Mutations in a minibinder against Isova_0155

The starting design is a 71-residue helical minibinder that sits against its target mainly through helix 3, helix 4 and the loop between them, with further contact from helix 2. The target is the UPF0225 protein Isova_0155 from Actinomycetes.

Target sequence: MDDSDRCPCLSGETYGACCGPLHRGARTAATAEALMRSRYSAFAVGDARYLLATWHPSTRPSSLELDPDQVWRRLDVLATRAGGPFDDAGEVEFAASFRDASTGERGRLHEVSRFVRDGGTWFYVDGDVGP

Starting binder: QINYRKYFSEKELKRLERKARRYLENPEEPGSEEDAKEVMEALKRFYGMNWRSMSRKQKEKIIEEFLLALQ

Computed backbone of the complex, before any changes:
């Protein structure tokens, strides 16, 4: 993905102005929402390394292998609870539309994701997937 | 390491453990695929969007880790 491409998280920014610097390690996310968007973008570009690096050690899987047929199409951030620049915990509620390229299945995932800031860095912990 | 006892009753954990073990030890036995699907369905709640993005191979690794955590 080029820095001039539209960022997959649909922030309205280019990749280079939004999630790119986070994926490259030039910056860390300042808020839970920013981390959540950067992780969505990482799913979209297949960056398993970034996903593992931003996963809290208490819940992180030992490895991560992404399904190339899982295609994320749209992200709607619906709400946040805390997770601001001075908070140590936060929640992000979002919906994401997907398609399975191998089967043609389409759907929409609704999740409330939990984040913590540990040692000054935001991490994904876990989430509740709704109906 | 997820604390599965916080989220499942002892009875549910024993049932899921049996199914996971049968699947991993006897993957070609009739019913083993259904067992795997049931265990995966129970565990997907801990991963959200990550679960949908994971390959089958990664999901199977999570089942293995689930069994190890119950020892």

Binder helix 3 rests on an aromatic patch that includes target F43, W72 and F94, while helix 4 lies along the target loop from S62 to E65. None of these binders has been made or assayed, so all structures and binding effects are predictions. Each mutant is compared with the parent sequence, meaning the best design up to that point.

1. What does M49→G do in binder helix 3? Prediction: It is expected to reduce affinity. M49 nestles among target Y40, F43, W72, F94 and L109, and the mutant has no reliable bound structure. Glycine probably leaves this hydrophobic pocket empty and may also loosen the helix. M49 stays.

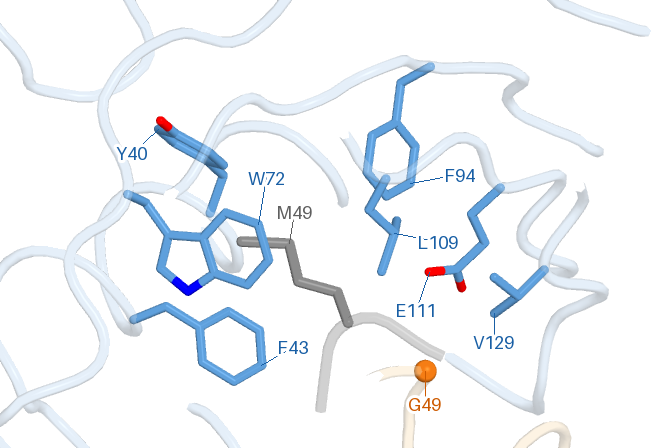
M49→G, with the old side chain in gray, the new residue in orange, and target residues including Y40, F43, W72 and F94 in blue. In every panel, a dashed line is a polar contact in that particular model; the description keeps to bonds found in a majority of the models.

2. How does Y47→R in helix 2 fare? Prediction: Reduced affinity is expected. The tyrosine lies against target W55, and its backbone hydrogen-bonds to target Y124. The mutant cannot be placed with confidence, perhaps because a flexible, charged chain is a poor substitute for the ring. Y47 is kept.

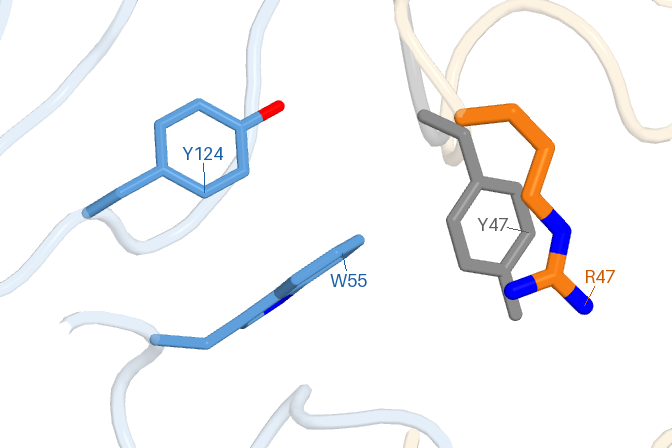
Y47→R beside target W55 and Y124.

3. What follows from Q58→E in helix 4? Prediction: This mutation is expected to reduce affinity and is set aside. Q58 hydrogen-bonds to the backbone of target S63, L64 and E65 and to the S63 side chain. The mutant's placement is uncertain, but glutamate lacks the amide's hydrogen-bond donor and may be repelled by target E65.

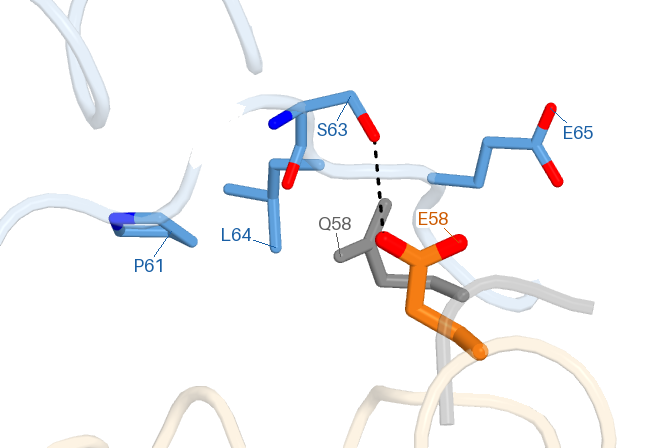
Q58→E with target P61, S63, L64 and E65.

4. What about S53→D in helix 3? Prediction: Affinity is expected to drop, so serine remains. S53 touches target F43, hydrogen-bonds to W72 and pairs backbone to backbone with D67. No dependable binding mode emerges for aspartate, whose charge plausibly fits badly between aromatic rings and an acidic neighbor.

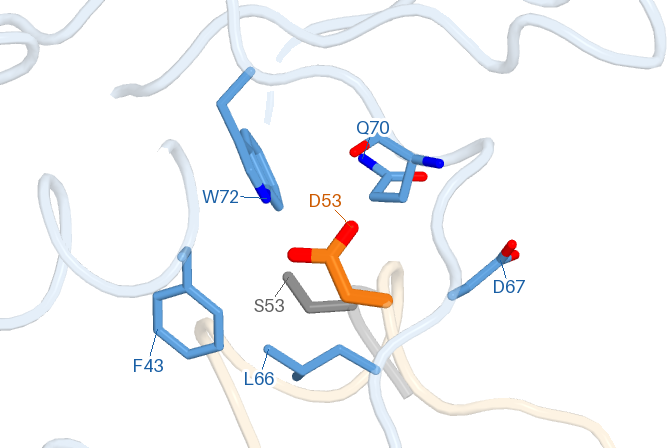
S53→D near target F43, D67 and W72.

5. How does the binder respond to N50→P in helix 3? Prediction: Proline is expected to reduce affinity and is not kept. N50 hydrogen-bonds to target R39 and Y124 and rests against F43 and W55. The mutant has no trustworthy pose. Proline cannot make those bonds and, lacking a backbone NH, may distort the helix.

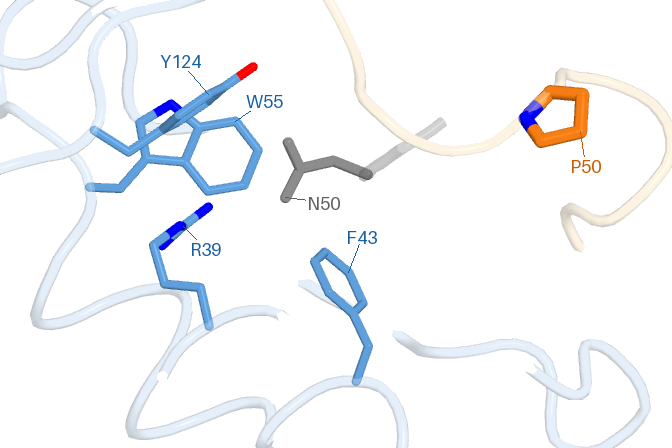
N50→P with target R39, F43, W55 and Y124.

6. What is the effect of K57→R in helix 4? Prediction: It is expected to enhance affinity greatly. Lysine only leans on target E65, whereas arginine forms a salt bridge with it, probably helped by its broad guanidinium group. Binder S55 also gains a hydrogen bond to target E65, while binder K61 loses one to target S63. R57 enters the parent sequence.

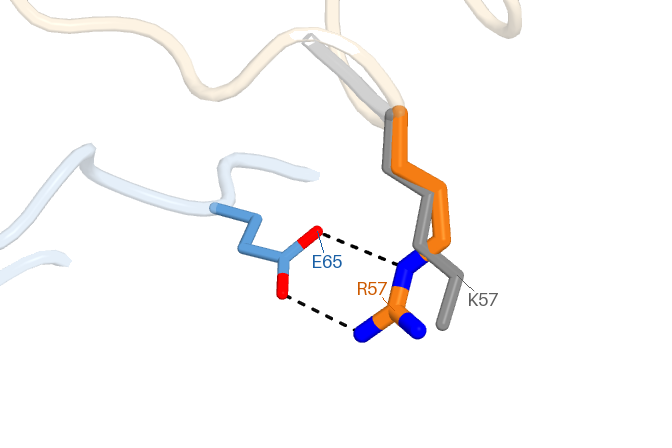
K57→R beside target E65.

7. What does N3→D do in the binder's N-terminal loop? Prediction: The mutation is expected to reduce affinity, and N3 stays. Neither residue holds a steady contact with the target, so the contacts do not explain the result.

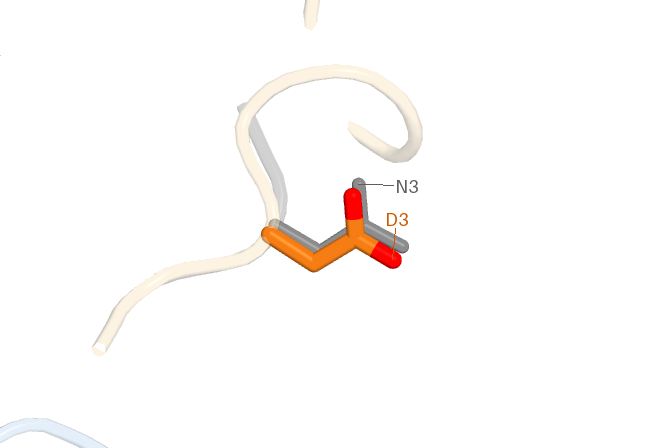
N3→D, with no target residue near enough to draw.

8. How does Q58→L in helix 4 compare? Prediction: A large reduction in affinity is expected. Leucine's nonpolar side chain cannot reproduce glutamine's hydrogen bonds to target S63, L64 and E65, which may be why the mutant finds no convincing pose. The parent sequence stands.

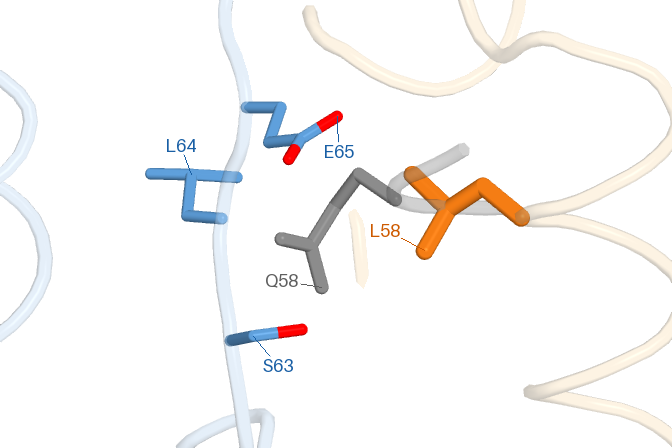
Q58→L with target S63, L64 and E65.

9. And Q58→M at the same position? Prediction: It is expected to reduce affinity. Methionine lies against target E65 and D67 without glutamine's hydrogen bonds, and the binder shifts. Binder Q1 loses its backbone bond to target S58, and binder Y47 parts from target W55 and Y124. Q58 appears to anchor the parent's pose and is retained.

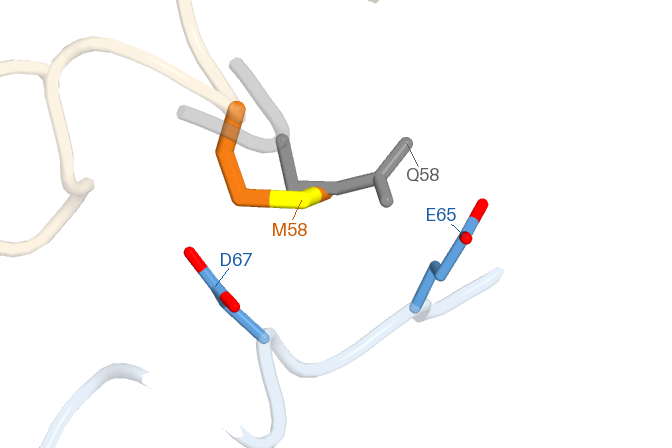
Q58→M with target E65 and D67, the parent overlaid on the mutant's pose.

10. What happens with G48→M, in the loop between helices 2 and 3? Prediction: This is expected to reduce affinity sharply. G48 just grazes target E111, Y124, G127 and V129, and the mutant cannot be positioned reliably. There may be no room for a side chain, or the turn may need glycine's backbone freedom. G48 stays.

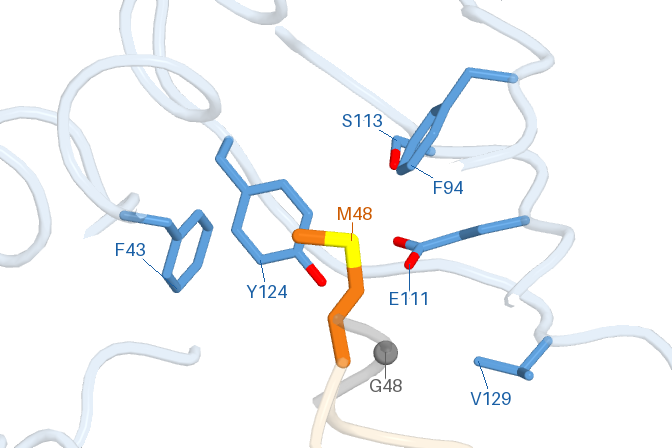
G48→M among target residues including E111, Y124 and V129.

11. What does Q58→I bring to helix 4? Prediction: Affinity is expected to fall steeply. Isoleucine contacts target E65 and D67, but with the binder in a different pose. Loss of the amide's hydrogen bonds is again the likely cause, and a β-branched residue may also suit the helix poorly. Glutamine remains.

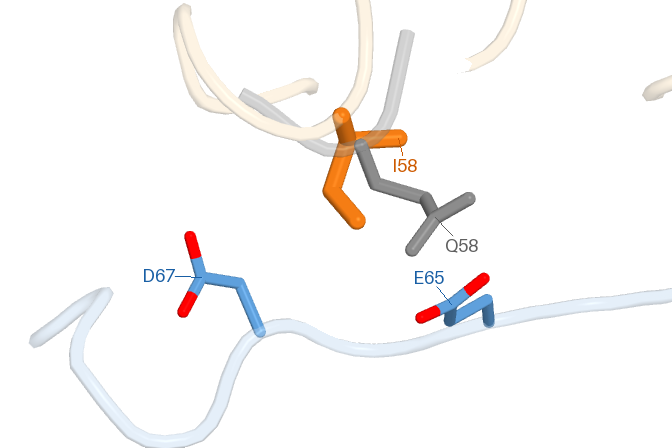
Q58→I with target E65 and D67, the parent overlaid on the mutant's pose.

12. How does R45→A in helix 2 turn out? Prediction: It is expected to reduce affinity greatly, so R45 is kept. Both residues merely brush target G127. Binder K61 regains its hydrogen bond to target S63, and binder Q1 loses its bond to target S58. These small changes do not account for so large an effect.

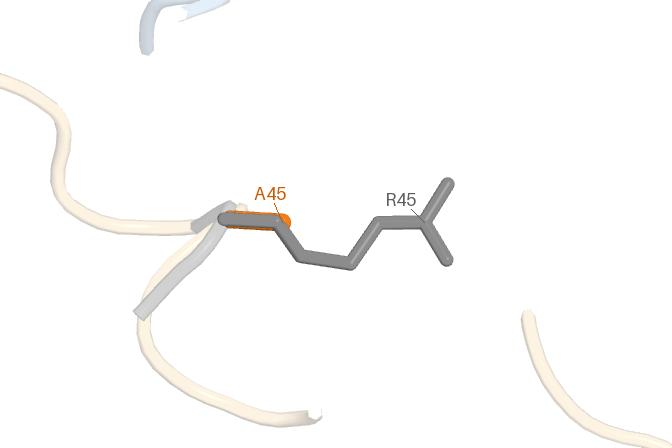
R45→A, with no target residue close enough to show.

13. What comes of S55→Y, in the loop before helix 4? Prediction: Enhanced affinity is expected, and Y55 joins the parent sequence. Serine bonds to target E65 through both backbone and side chain, while tyrosine has no steady contact. The binder shifts, losing the contacts of its Q1 with target S58 and its Y47 with target W55 and Y124. In exchange, binder K44 meets target V129, and binder R45 forms a salt bridge with target D126, though near the like-charged R114. The benefit may come from this new footing for helix 2.

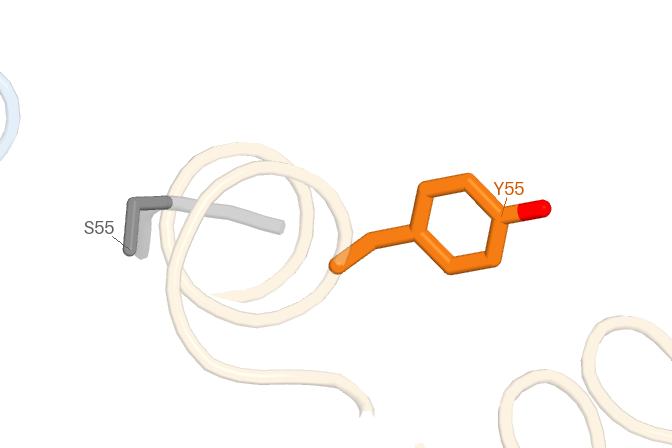
S55→Y, the parent overlaid on the mutant's pose, with no target residue near enough to draw.

14. What does M49→P do in helix 3? Prediction: It is expected to reduce affinity strongly and is dropped. Proline still touches target F43, W72 and F94 and adds L109, but loses Y40. Its short ring probably fills the pocket less deeply than methionine and may strain the backbone.

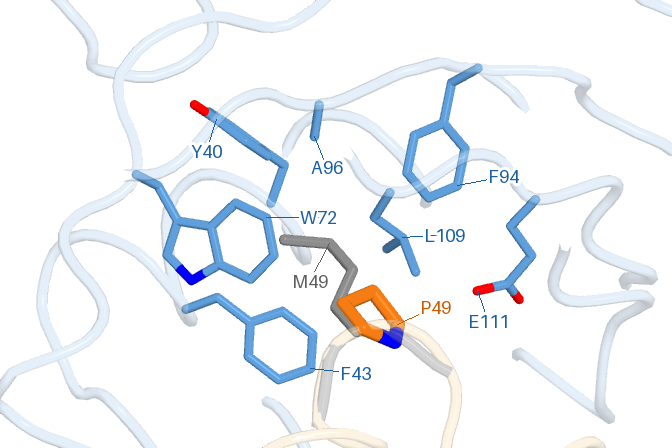
M49→P with target residues including Y40, F43, W72, F94 and L109.

15. How does Q58→M behave now that the parent sequence carries Y55? Prediction: Affinity is expected to stay about the same, and Q58 remains. In this parent's pose, glutamine simply rests against target E65, and methionine does likewise. Unlike in mutant 9, there appear to be no steady hydrogen bonds here to lose.

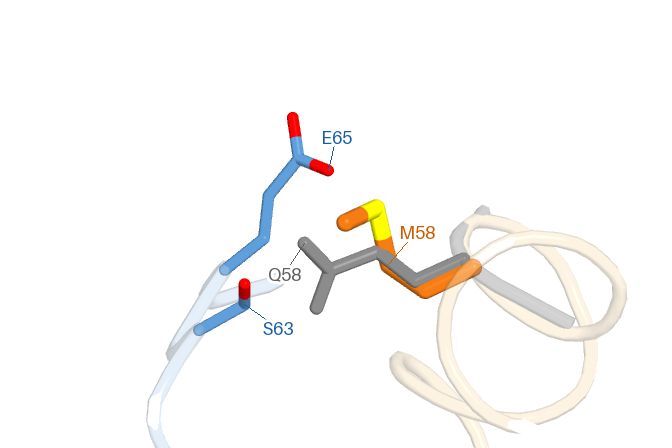
Q58→M beside target S63 and E65.

16. What is the result of K44→L in helix 2? Prediction: Much lower affinity is expected, so K44 stays. Leucine preserves the packing against target V129 but loses lysine's hydrogen bond to that residue's backbone. The loss seems to outweigh a salt bridge regained between binder R57 and target E65.

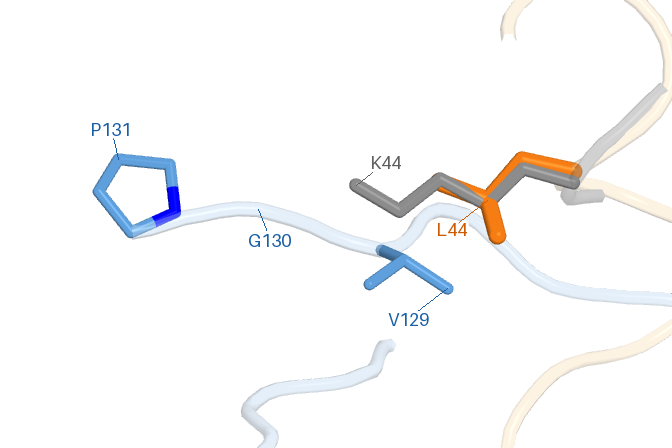
K44→L with target V129, G130 and P131.

17. What about G48→A, in the loop after helix 2? Prediction: The mutation is expected to reduce affinity greatly. Glycine skims target L109, E111, Y124 and V129, and one added methyl group leaves the bound structure in doubt. As with methionine, crowding or backbone geometry could be responsible. Glycine is retained.

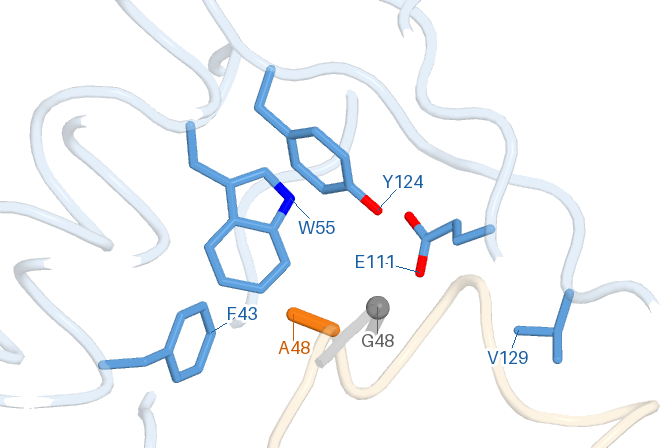
G48→A with target F43, W55, E111, Y124 and V129.

18. How does M49→S in helix 3 fare? Prediction: A large loss of affinity is expected, and M49 is kept. Small, polar serine seems unable to replace methionine against target Y40, F43, W72 and F94, and no reliable pose emerges. Together with glycine and proline, it suggests that the pocket needs a long hydrophobic side chain.

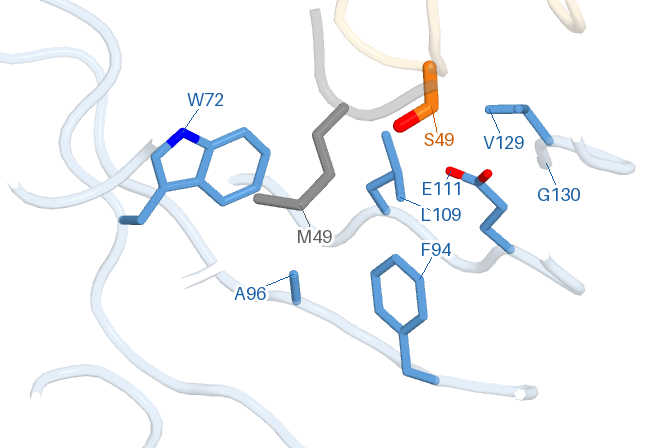
M49→S near target residues including W72, F94 and L109.

19. What follows from N50→A in helix 3? Prediction: It is expected to enhance affinity, and A50 is carried forward. In the parent, N50 touches target F43 and L64 and bonds to the E65 backbone, whereas alanine sits against F43 and W55. Binder F46 gains a backbone hydrogen bond to target W55, binder R52 meets target W72, and binder S53 trades its bond to target E65 for backbone pairing with D67. Binder R52 and R56 lose salt bridges to target D100. Alanine favors a helix, unlike proline, and may let this one settle onto the aromatic patch.

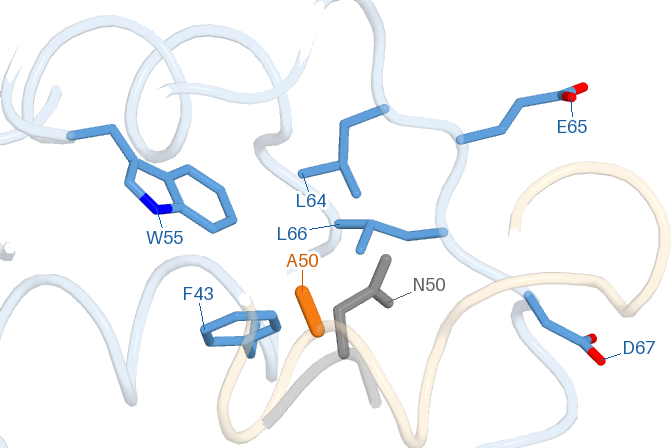
N50→A with target residues including F43, W55, L64 and E65.

The best design overall combines K57→R, S55→Y and N50→A, which together are expected to enhance affinity greatly over the start. Its interface is predicted with confidence.

Final binder: QINYRKYFSEKELKRLERKARRYLENPEEPGSEEDAKEVMEALKRFYGMAWRSMYRRQKEKIIEEFLLALQ

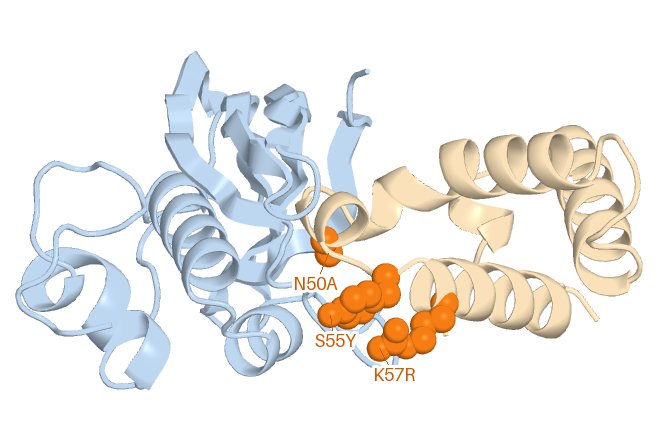
The final complex, with the target in pale blue, the binder in pale orange and side chains that differ from the start as orange spheres.

What does this target want from a binder? At the center, the predictions favor a long hydrophobic side chain at binder position 49, where methionine reaches target Y40, F43, W72 and F94. They favor glycine just before it and a small, helix-friendly alanine just after. Binder S53 supplies hydrogen bonds to target W72 and D67, and tyrosine is preferred to arginine at position 47, which ends up against target P61.

On either side, the predictions favor positive residues: binder R57 pairs with target E65, while binder K44 and R45 meet target V129 and D126. Tyrosine is favored over serine at 55 and lies against target E65 and D67 in the final model. Glutamine is preferred at 58 when the pose lets it hydrogen-bond to the target loop.

The predictions argue against side chains at binder position 48, short residues at 49, proline at 49 or 50, acidic residues at 3, 53 or 58, and removing the positive side chains at 44 or 45.